Designing a minibinder against a Rosistilla Hpt domain protein

The target is an Hpt domain protein from Rosistilla, possibly a single domain of a longer chain. Its binding site is mostly helical and mixes small or nonpolar side chains with charged ones of both signs.

Target sequence: MSELPKDDKPWIDRLGECTGNHHESMVAVAEGLVMELPDVSQRLRVAIAGGTPKEIERYGHTLKSCLKYVSSGDEVALAEEIERCGRESRVSDAVALYDQLQPTVQAWQDRVQQWLDRQ

Starting binder, 92 residues: MLEELVEKLLEILEEARKKGEKDPKKIEKKIEKAVKEAGIKDAVIFVELFDNDDSLLVKVIVEIGGKKKKIIIFYRWDKYGDASQNARIRER

Computed backbone of the complex, before any changes:
């Protein structure tokens, strides 16, 4: 089970950098992330289950780009590897990587939502 | 009323995405035109673009009535044409 760092400062600083360091902008992007992450994760799951390499590449890339607003860590590298699996038609490899990544995506959804609730 | 303007602004951003437009001045001009056509004279418009190498995030803020009302749009798109948007109207 994946756990995110307990300290919020690093990810909030990164979100700020990515959005121009305005509180309203940070809140708006955070709201978008909470909505987008579950949708992209579900689309990626469907793509892997359907064995569609181009969609795996597409949604792996999108998930990577979304996670980069809060992280530069291992989950970004996992999303990048899933994207590569799609590009290289290695569908079965993406299954294990998705299973490894998804709890962390859910954790980011929860962490960002908790921060939003305090804003 | 502002909801109709938001829809128009999202159309402008979608056209920019389809064209691969990365010049915020060109986007801003189209947004200014739409805001004026909606009858809003006192708007302050901010357009910024943030590129994280995997996607482009387009930020549009329209401040109306000395910040009494704000339209805040974030429109994210990437090289595969996937896009997502978050549009909010804030009132005091």
């Amino acid at each position: 089970m994946s756990e995110l760092p307990k300290d919020d400062k690093p990810w909030i600083d990164r979100l700020g950098e990515c959005t121009g360091n305005h509180h309203e902008s940070m809140v708006a992007v955070a709201e978008g992330l909470v909505m987008e992450l579950p949708d992209v994760s579900q689309r990626l799951r469907v793509a892997i289950a359907g064995g569609t390499p181009k969609e795996i590449e597409r949604y792996g890339h999108t998930l990577k780009s979304c996670l980069k607003y809060v992280s530069s860590g291992d989950e970004v590298a996992l999303a990048e590897e899933i994207e590569r699996c799609g590009r290289e038609s290695r569908v079965s490899d993406a299954v294990a990587l998705y299973d490894q990544l998804q709890p962390t995506v859910q954790a980011w959804q929860d962490r960002v939502q908790q921060w939003l609730d305090r804003q | 009323m502002l909801e109709e303007l938001v829809e128009k602004l999202l159309e402008i951003l979608e056209e920019a995405r389809k064209k691969g437009e990365k010049d915020p001045k060109k986007i801003e001009k189209k947004i200014e035109k739409a805001v004026k056509e909606a009858g809003i004279k006192d708007a302050v418009i901010f357009v910024e673009l943030f590129d994280n190498d995997d996607s482009l995030l387009v930020k549009v803020i329209v401040e109306i009535g000395g910040k009494k009302k704000k339209i805040i749009i974030f429109y994210r798109w990437d090289k595969y044409g996937d896009a997502s948007q978050n549009a909010r109207i804030r009132e005091r």

The binder lays four strands and their loops against the site. Nothing here is measured in a lab: the structures and the effect of every mutation come from computer prediction. Each trial mutates the incumbent, meaning the best design so far.

1. How does K59T/I72V/S84A stack up against the starting binder? It is far ahead in predicted binding and becomes the incumbent, carrying all three mutations forward. On the binder's second strand, Thr59 still rests against target Ser25 but lacks the lysine's hydrogen bond. On the third, Val72 meets target Ala28 where isoleucine met Glu24. On the fourth, Ala84 stays against target Glu36 without the serine's hydrogen bond. Binder Phe50 also shifts from target Thr19 and Gly20 to Tyr69. Smaller side chains may let the sheet settle better, though no single mutation can be credited.

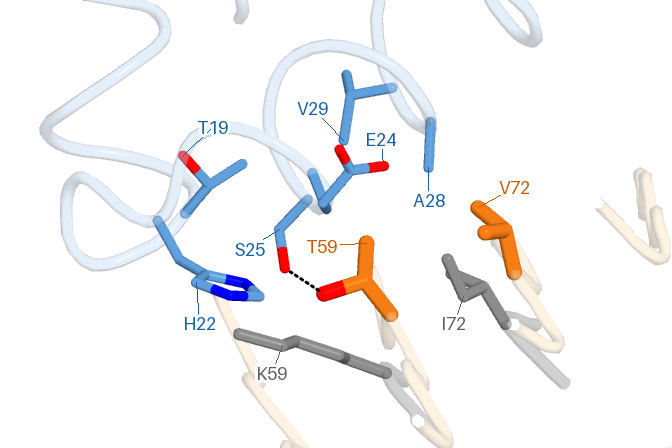
K59T and I72V near target Glu24, Ser25 and Ala28, with old side chains in gray, new ones in orange and target residues in blue. The close-ups each come from a single predicted structure, whose polar contacts are dashed; a bond that most other predictions lack is treated as absent in the text.

2. How would you characterise the outcome of R76F? Predicted binding is severely impaired. Binder Arg76, on the third strand, forms a salt bridge with target Glu36 and touches Cys66. Phenylalanine cannot pair with an acid, which probably explains the loss, although the variant cannot be placed reliably on the target.

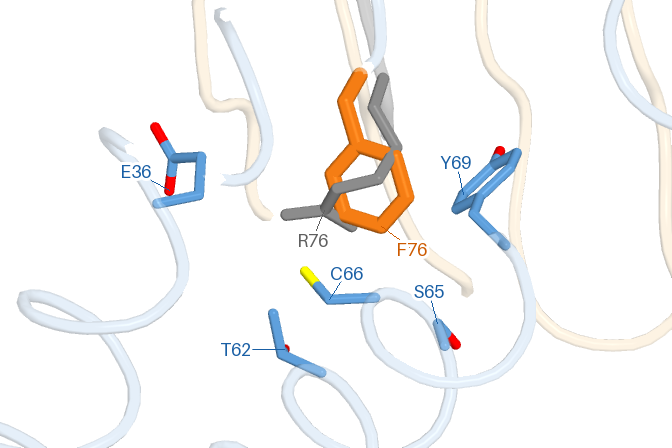
R76F beside target Glu36, Cys66 and Tyr69.

3. What does S55F/L57F do to affinity for the target? It is predicted to lower it sharply. On the binder's second strand, Ser55 hydrogen-bonds to target Tyr69, and Leu57 lies against Val29 and Tyr69. Two rings may crowd this patch, but no dependable model of the complex emerges to confirm that.

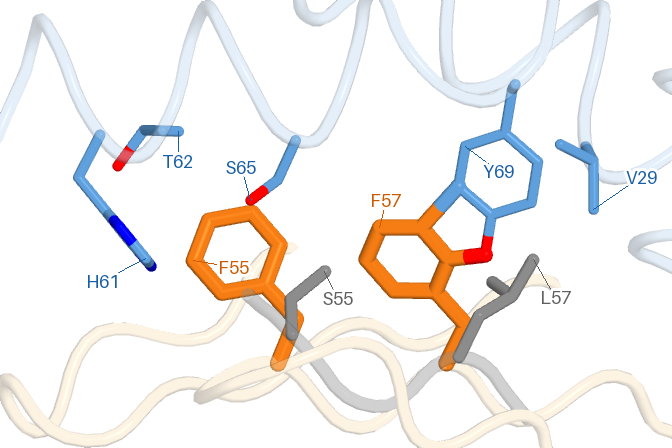
S55F and L57F near target Val29, Ser65 and Tyr69.

4. Should F74Q/Y80F/N86D be avoided? Yes, predicted binding drops steeply. Binder Phe74, on the third strand, covers target Ala28, Val29 and Gly32, whereas glutamine keeps only Ala28, hydrogen-bonding to its backbone. In a binder loop, Phe80 retains the tyrosine's packing but has no hydroxyl to bond with target Glu57. Binder Asp86 loses the asparagine's contact with target Met35. Any of these losses could contribute.

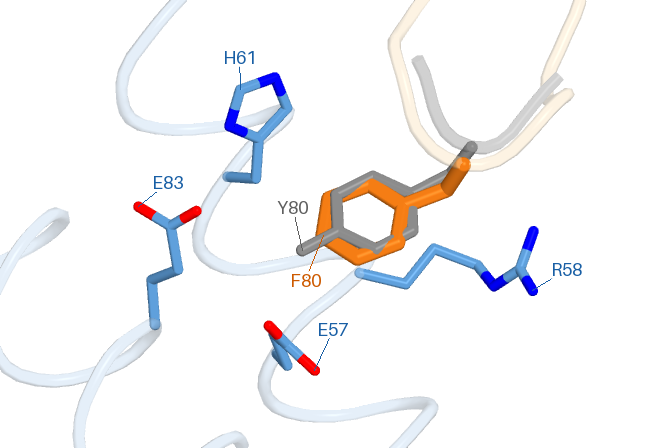
Y80F among target Glu57, Arg58 and His61.

5. If the budget covers only variants that improve binding, does F50I/N52Y qualify? It doesn't; predicted binding goes down. On the binder's first strand, Ile50 keeps target Cys18 but loses the phenylalanine's contact with Tyr69. Binder Tyr52 lies against target Cys18, Lys68 and Tyr69, giving up the asparagine's hydrogen bonds to Ser65 and Lys68. The added packing apparently fails to repay what is lost.

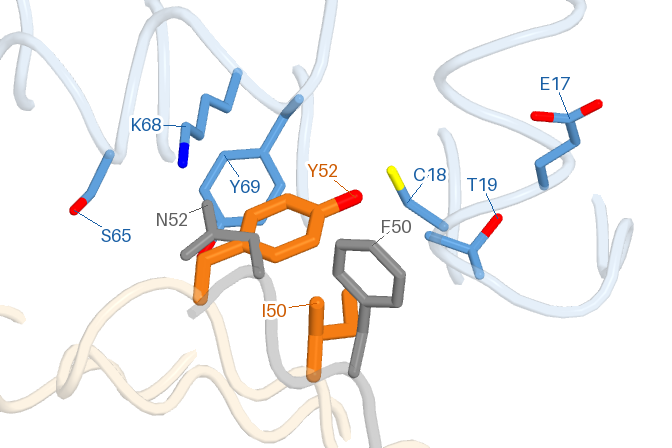
F50I and N52Y near target Cys18, Lys68 and Tyr69.

6. Where does E48G/L57Y/T59Q stand against the incumbent? It falls far behind in predicted binding. Glycine removes the first-strand contact between binder Glu48 and target Thr19, and it tends to destabilise strands. Binder Tyr57 keeps target Tyr69 but loses Val29, while Gln59 moves from Ser25 to Val29. The hydrogen bond from binder Asp78 to target Thr62 also disappears, suggesting a disturbance that spreads across the sheet.

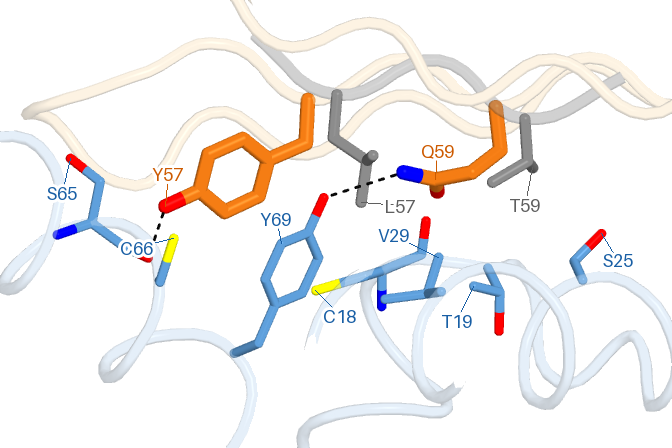
L57Y and T59Q near target Ser25, Val29 and Tyr69.

7. How is the outcome of D54W/F74Y/D78Q best described? Binding is greatly impaired in the prediction, and the variant's placement is uncertain. In the incumbent, the binder's loop residue Asp54 forms salt bridges with target Lys64 and Lys68, and Asp78 on the third strand hydrogen-bonds to Thr62. The mutations remove both negative charges and add a hydroxyl to the ring that covers target Ala28 and Val29. Losing the lysine pairings is one plausible cause.

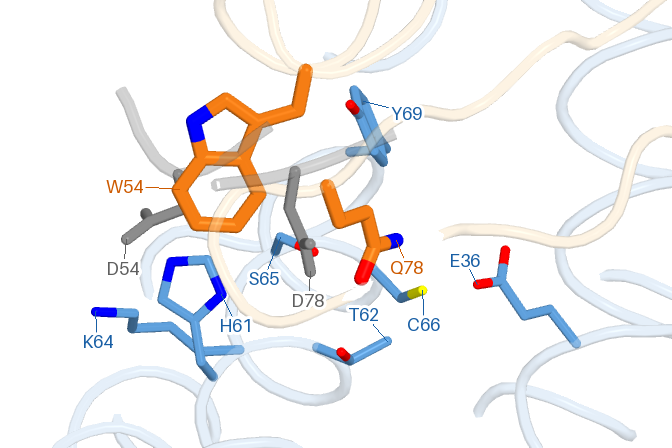
D54W and D78Q, overlaid on the earlier design's pose, near target His61, Thr62 and Lys64.

8. What happens to affinity with S55K? Predicted affinity plunges, and no trustworthy bound structure is found. This lone mutation replaces binder Ser55, which hydrogen-bonds to target Tyr69, with a long, positive side chain. Since phenylalanine here also belongs to a losing variant, the position may need something small.

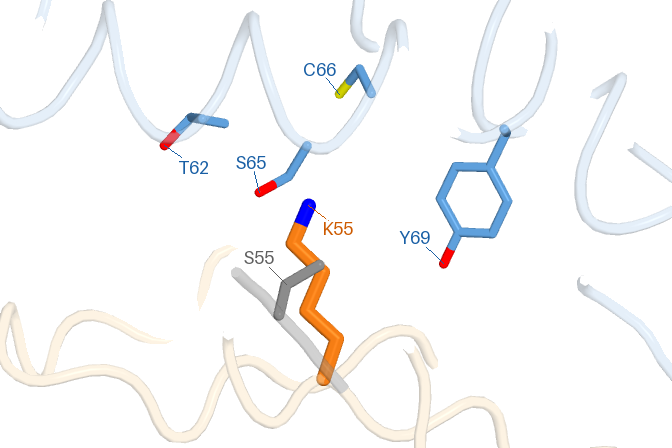
S55K near target Ser65, Cys66 and Tyr69.

9. Is E48L/F50L/A84E one to avoid? Yes, it is expected to bind far more weakly. Binder Leu48 touches target Thr19 as the glutamate does, while Leu50 keeps Tyr69 but loses Cys18. Where binder Ala84 rests against target Glu36, the new glutamate brings a negative charge close to both Glu36 and Asp39. Repulsion is a likely cost, though it is not tested alone.

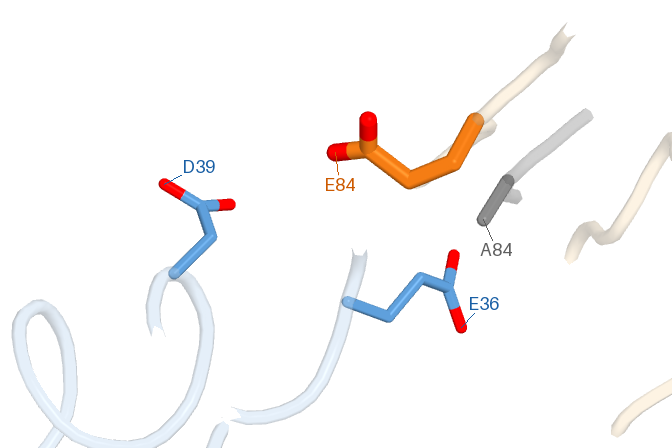
A84E beside target Glu36 and Asp39.

10. Does N52R/D78Y earn a place in a budget reserved for better binders? It doesn't; predicted binding falls a long way. Binder Arg52 abandons the asparagine's hydrogen bonds to target Ser65 and Lys68, touches Cys18 and approaches the like-charged Arg14. Binder Tyr78 hydrogen-bonds to target Glu36, but loses the aspartate's bond to Thr62 and its contact with His61. Packing against target Thr19 and His22 goes too, so the larger side chains may displace the sheet.

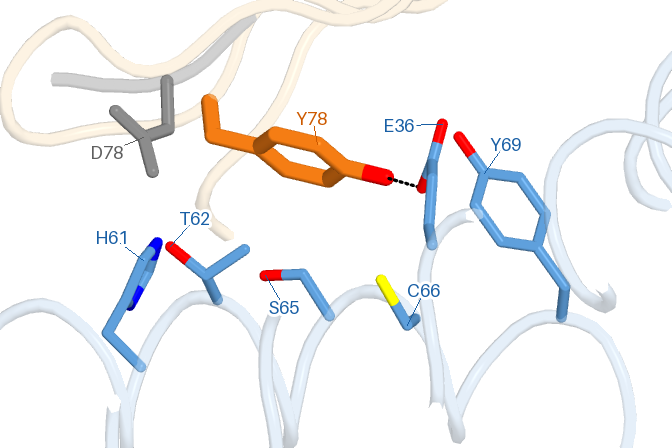
D78Y near target Glu36, His61, Thr62 and Ser65.

11. How does N52G/R76K/Y80M compare with the incumbent? It trails far behind in predicted binding, with no reliable docked arrangement. Glycine strips away the side chain of binder Asn52, which sits by target Ser65 and Lys68. Lysine keeps the charge of binder Arg76 but not the broad tip that pairs with target Glu36. Methionine lacks the ring and hydroxyl that binder Tyr80 presents to target Glu57, Arg58 and His61. The blame cannot be divided among them.

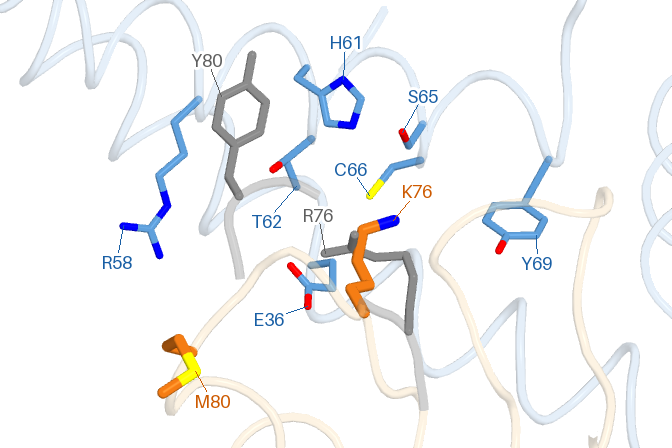
R76K and Y80M near target Glu36, Arg58 and His61.

12. How would you sum up the effect of V72A/D78E? Modelled binding is heavily impaired, and the variant has no convincing position on the target. Alanine shortens binder Val72, which touches target Ala28. Glutamate keeps the charge of binder Asp78 but lengthens its reach beside target His61 and Thr62. With glutamine and tyrosine at 78 also in losing variants, the aspartate's short length may matter, though each comes with other mutations.

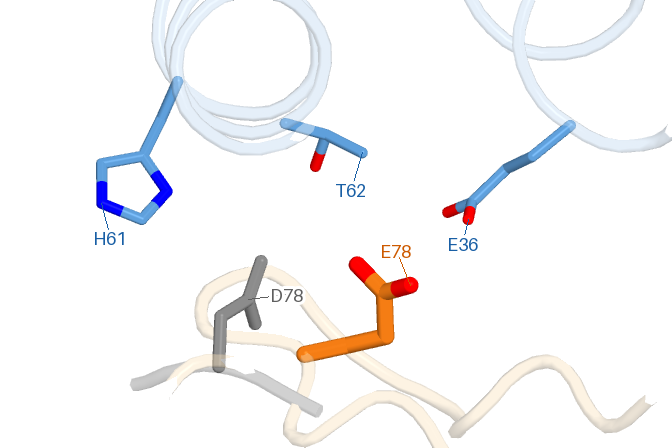
D78E, overlaid on the earlier design's pose, near target Glu36, His61 and Thr62.

13. What does F50L/N86A do to affinity? It greatly lowers predicted affinity. Binder Phe50 spans target Cys18 and Tyr69, while leucine again reaches only Tyr69. On the fourth strand, binder Ala86 loses the asparagine's contact with target Met35. A salt bridge appears between binder Asp53 and target Lys64 without rescuing the design. As with isoleucine, the smaller side chain at 50 seems unable to do the ring's whole job.

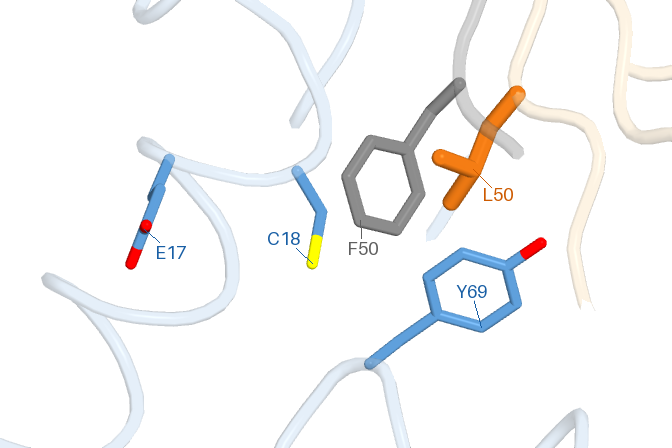
F50L near target Glu17, Cys18 and Tyr69.

14. Should a designer steer clear of F50R/K70E/V72T? Yes, computed binding drops a great deal. Binder Arg50 keeps target Cys18 and hydrogen-bonds to the Glu17 backbone, but loses Tyr69. On the third strand, reversing the charge of binder Lys70 breaks its salt bridge with target Glu24, leaving only glancing contact. Binder Thr72 slides from target Ala28 to Glu24 and Ser25. New polar contacts from binder Asn86 and Arg88 apparently do not compensate.

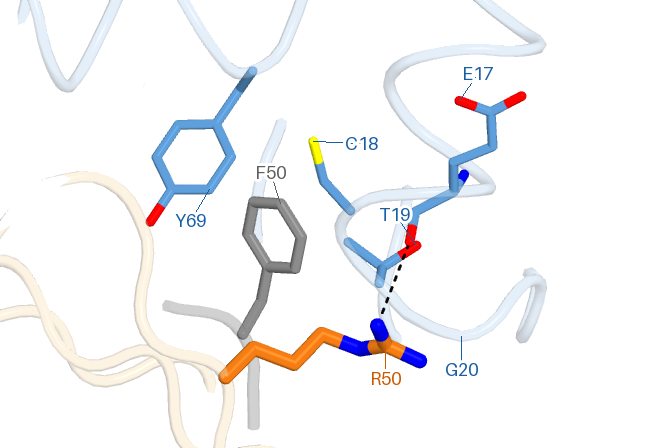
F50R near target Glu17, Cys18 and Tyr69.

15. With funds only for improved binders, does N52D make the cut? It does; predicted binding goes up, and this variant becomes the incumbent. Binder Asp52 trades the asparagine's hydrogen bonds to target Ser65 and Lys68 for a salt bridge with Lys68. Neighbouring binder Asp53 gains a salt bridge with target Lys64, despite nearing Glu83. The mutation stands alone, so it earns the credit, probably by adding a complementary charge without adding bulk.

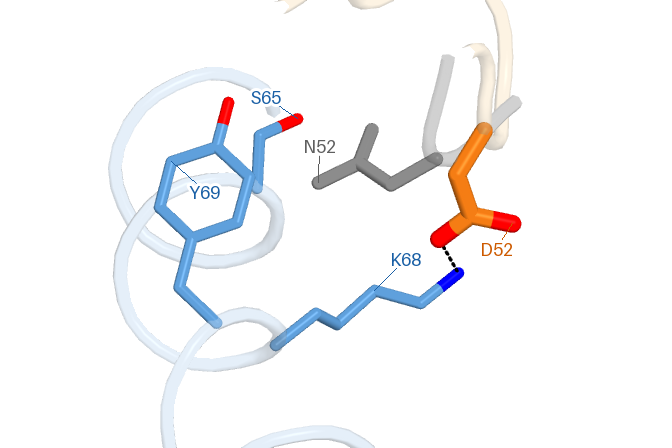
N52D near target Ser65, Lys68 and Tyr69.

16. How does E48H/T59Q/V72Y measure up to the incumbent? It is far behind in predicted binding. Binder Glu48 now lies against target Thr19, Gly20 and His22; histidine keeps only Thr19 and adds a hydrogen bond to the Cys18 backbone. Binder Gln59 leaves target Ser25 for Thr19 and Val29, while Tyr72 touches Glu24 as the valine now does. Binder Leu57 loses its packing on target Val29, and Lys70 on Glu24, suggesting that the added bulk spoils a close fit.

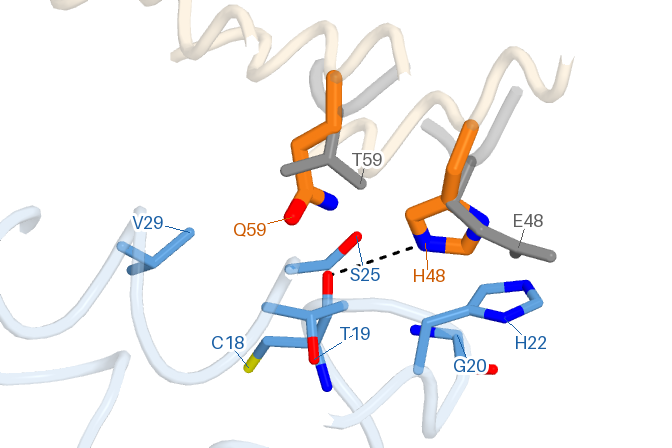
E48H and T59Q near target Cys18, Thr19, Ser25 and Val29.

17. What sort of outcome does F50I/I61F/Y80N give? Predicted binding is badly impaired. The mutations remove the ring of binder Phe50 from target Cys18 and Tyr69, enlarge second-strand Ile61 beside His22, and take the ring of Tyr80 away from Glu57, Arg58 and His61. The loss of two aromatic contacts is a reasonable suspect, but the modelled complex is too uncertain to check.

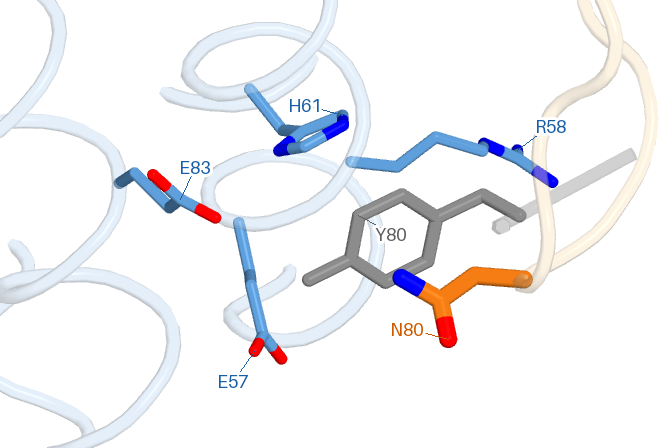
Y80N near target Glu57, Arg58 and His61.

18. What effect does F74A/R92Q have on affinity? It raises predicted affinity, and both mutations are kept. Binder Ala74 still touches target Ala28 and Val29, giving up only the phenylalanine's contact with Gly32. The binder's terminal residue 92 makes no lasting target contact in either form. Binder Asn86 gains a hydrogen bond to the target Ala28 backbone, while Asp82 loses one to Thr62. Alanine may allow a closer approach, which glutamine and tyrosine would not, although its effect is not separated from that of R92Q.

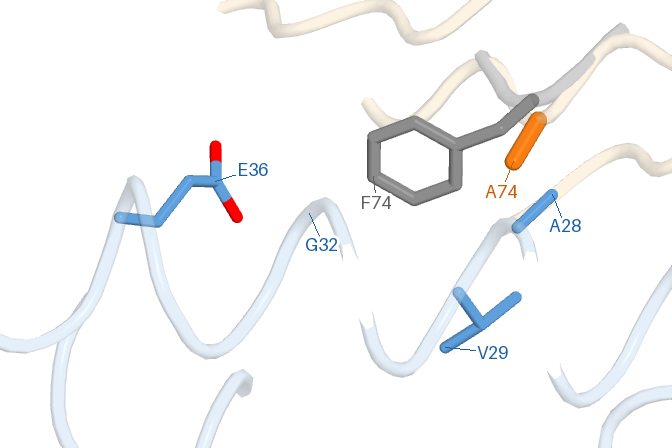
F74A near target Ala28, Val29 and Gly32.

The best design overall carries N52D/K59T/I72V/F74A/S84A/R92Q. It is predicted to bind far better than the starting binder, and its interface is modelled with confidence.

Final sequence: MLEELVEKLLEILEEARKKGEKDPKKIEKKIEKAVKEAGIKDAVIFVELFDDDDSLLVTVIVEIGGKKKKIVIAYRWDKYGDAAQNARIREQ

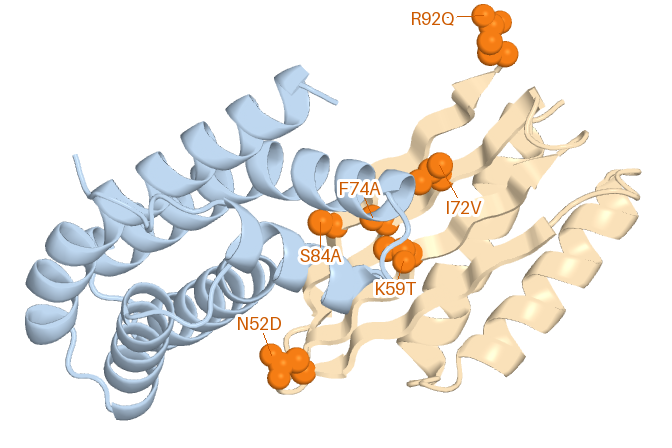
The whole final complex, with the target in pale blue, the binder in pale orange and side chains that differ from the start as orange spheres.

For this target, the predictions favor compact side chains facing the helix that runs from target Glu24 to Glu36: binder Thr59, Val72, Ala74 and Ala84. They favor matched charges, with binder Asp52 and Asp53 at target Lys68 and Lys64, Arg76 at Glu36, Lys70 at Glu24, Asp82 at Arg58 and Arg88 at Glu31. They also favor keeping binder Phe50 and Leu57 against target Tyr69, Glu48 by Thr19, and Asp78 and Tyr80 around His61.

The clearest predicted penalties come from phenylalanine at binder position 76 and lysine at 55, each tested alone. On the weaker evidence of combined mutations, the predictions also disfavor extra bulk at 52, 57, 59, 72 or 78, an acid at 70 or 84, and removing the rings at 50 or 80.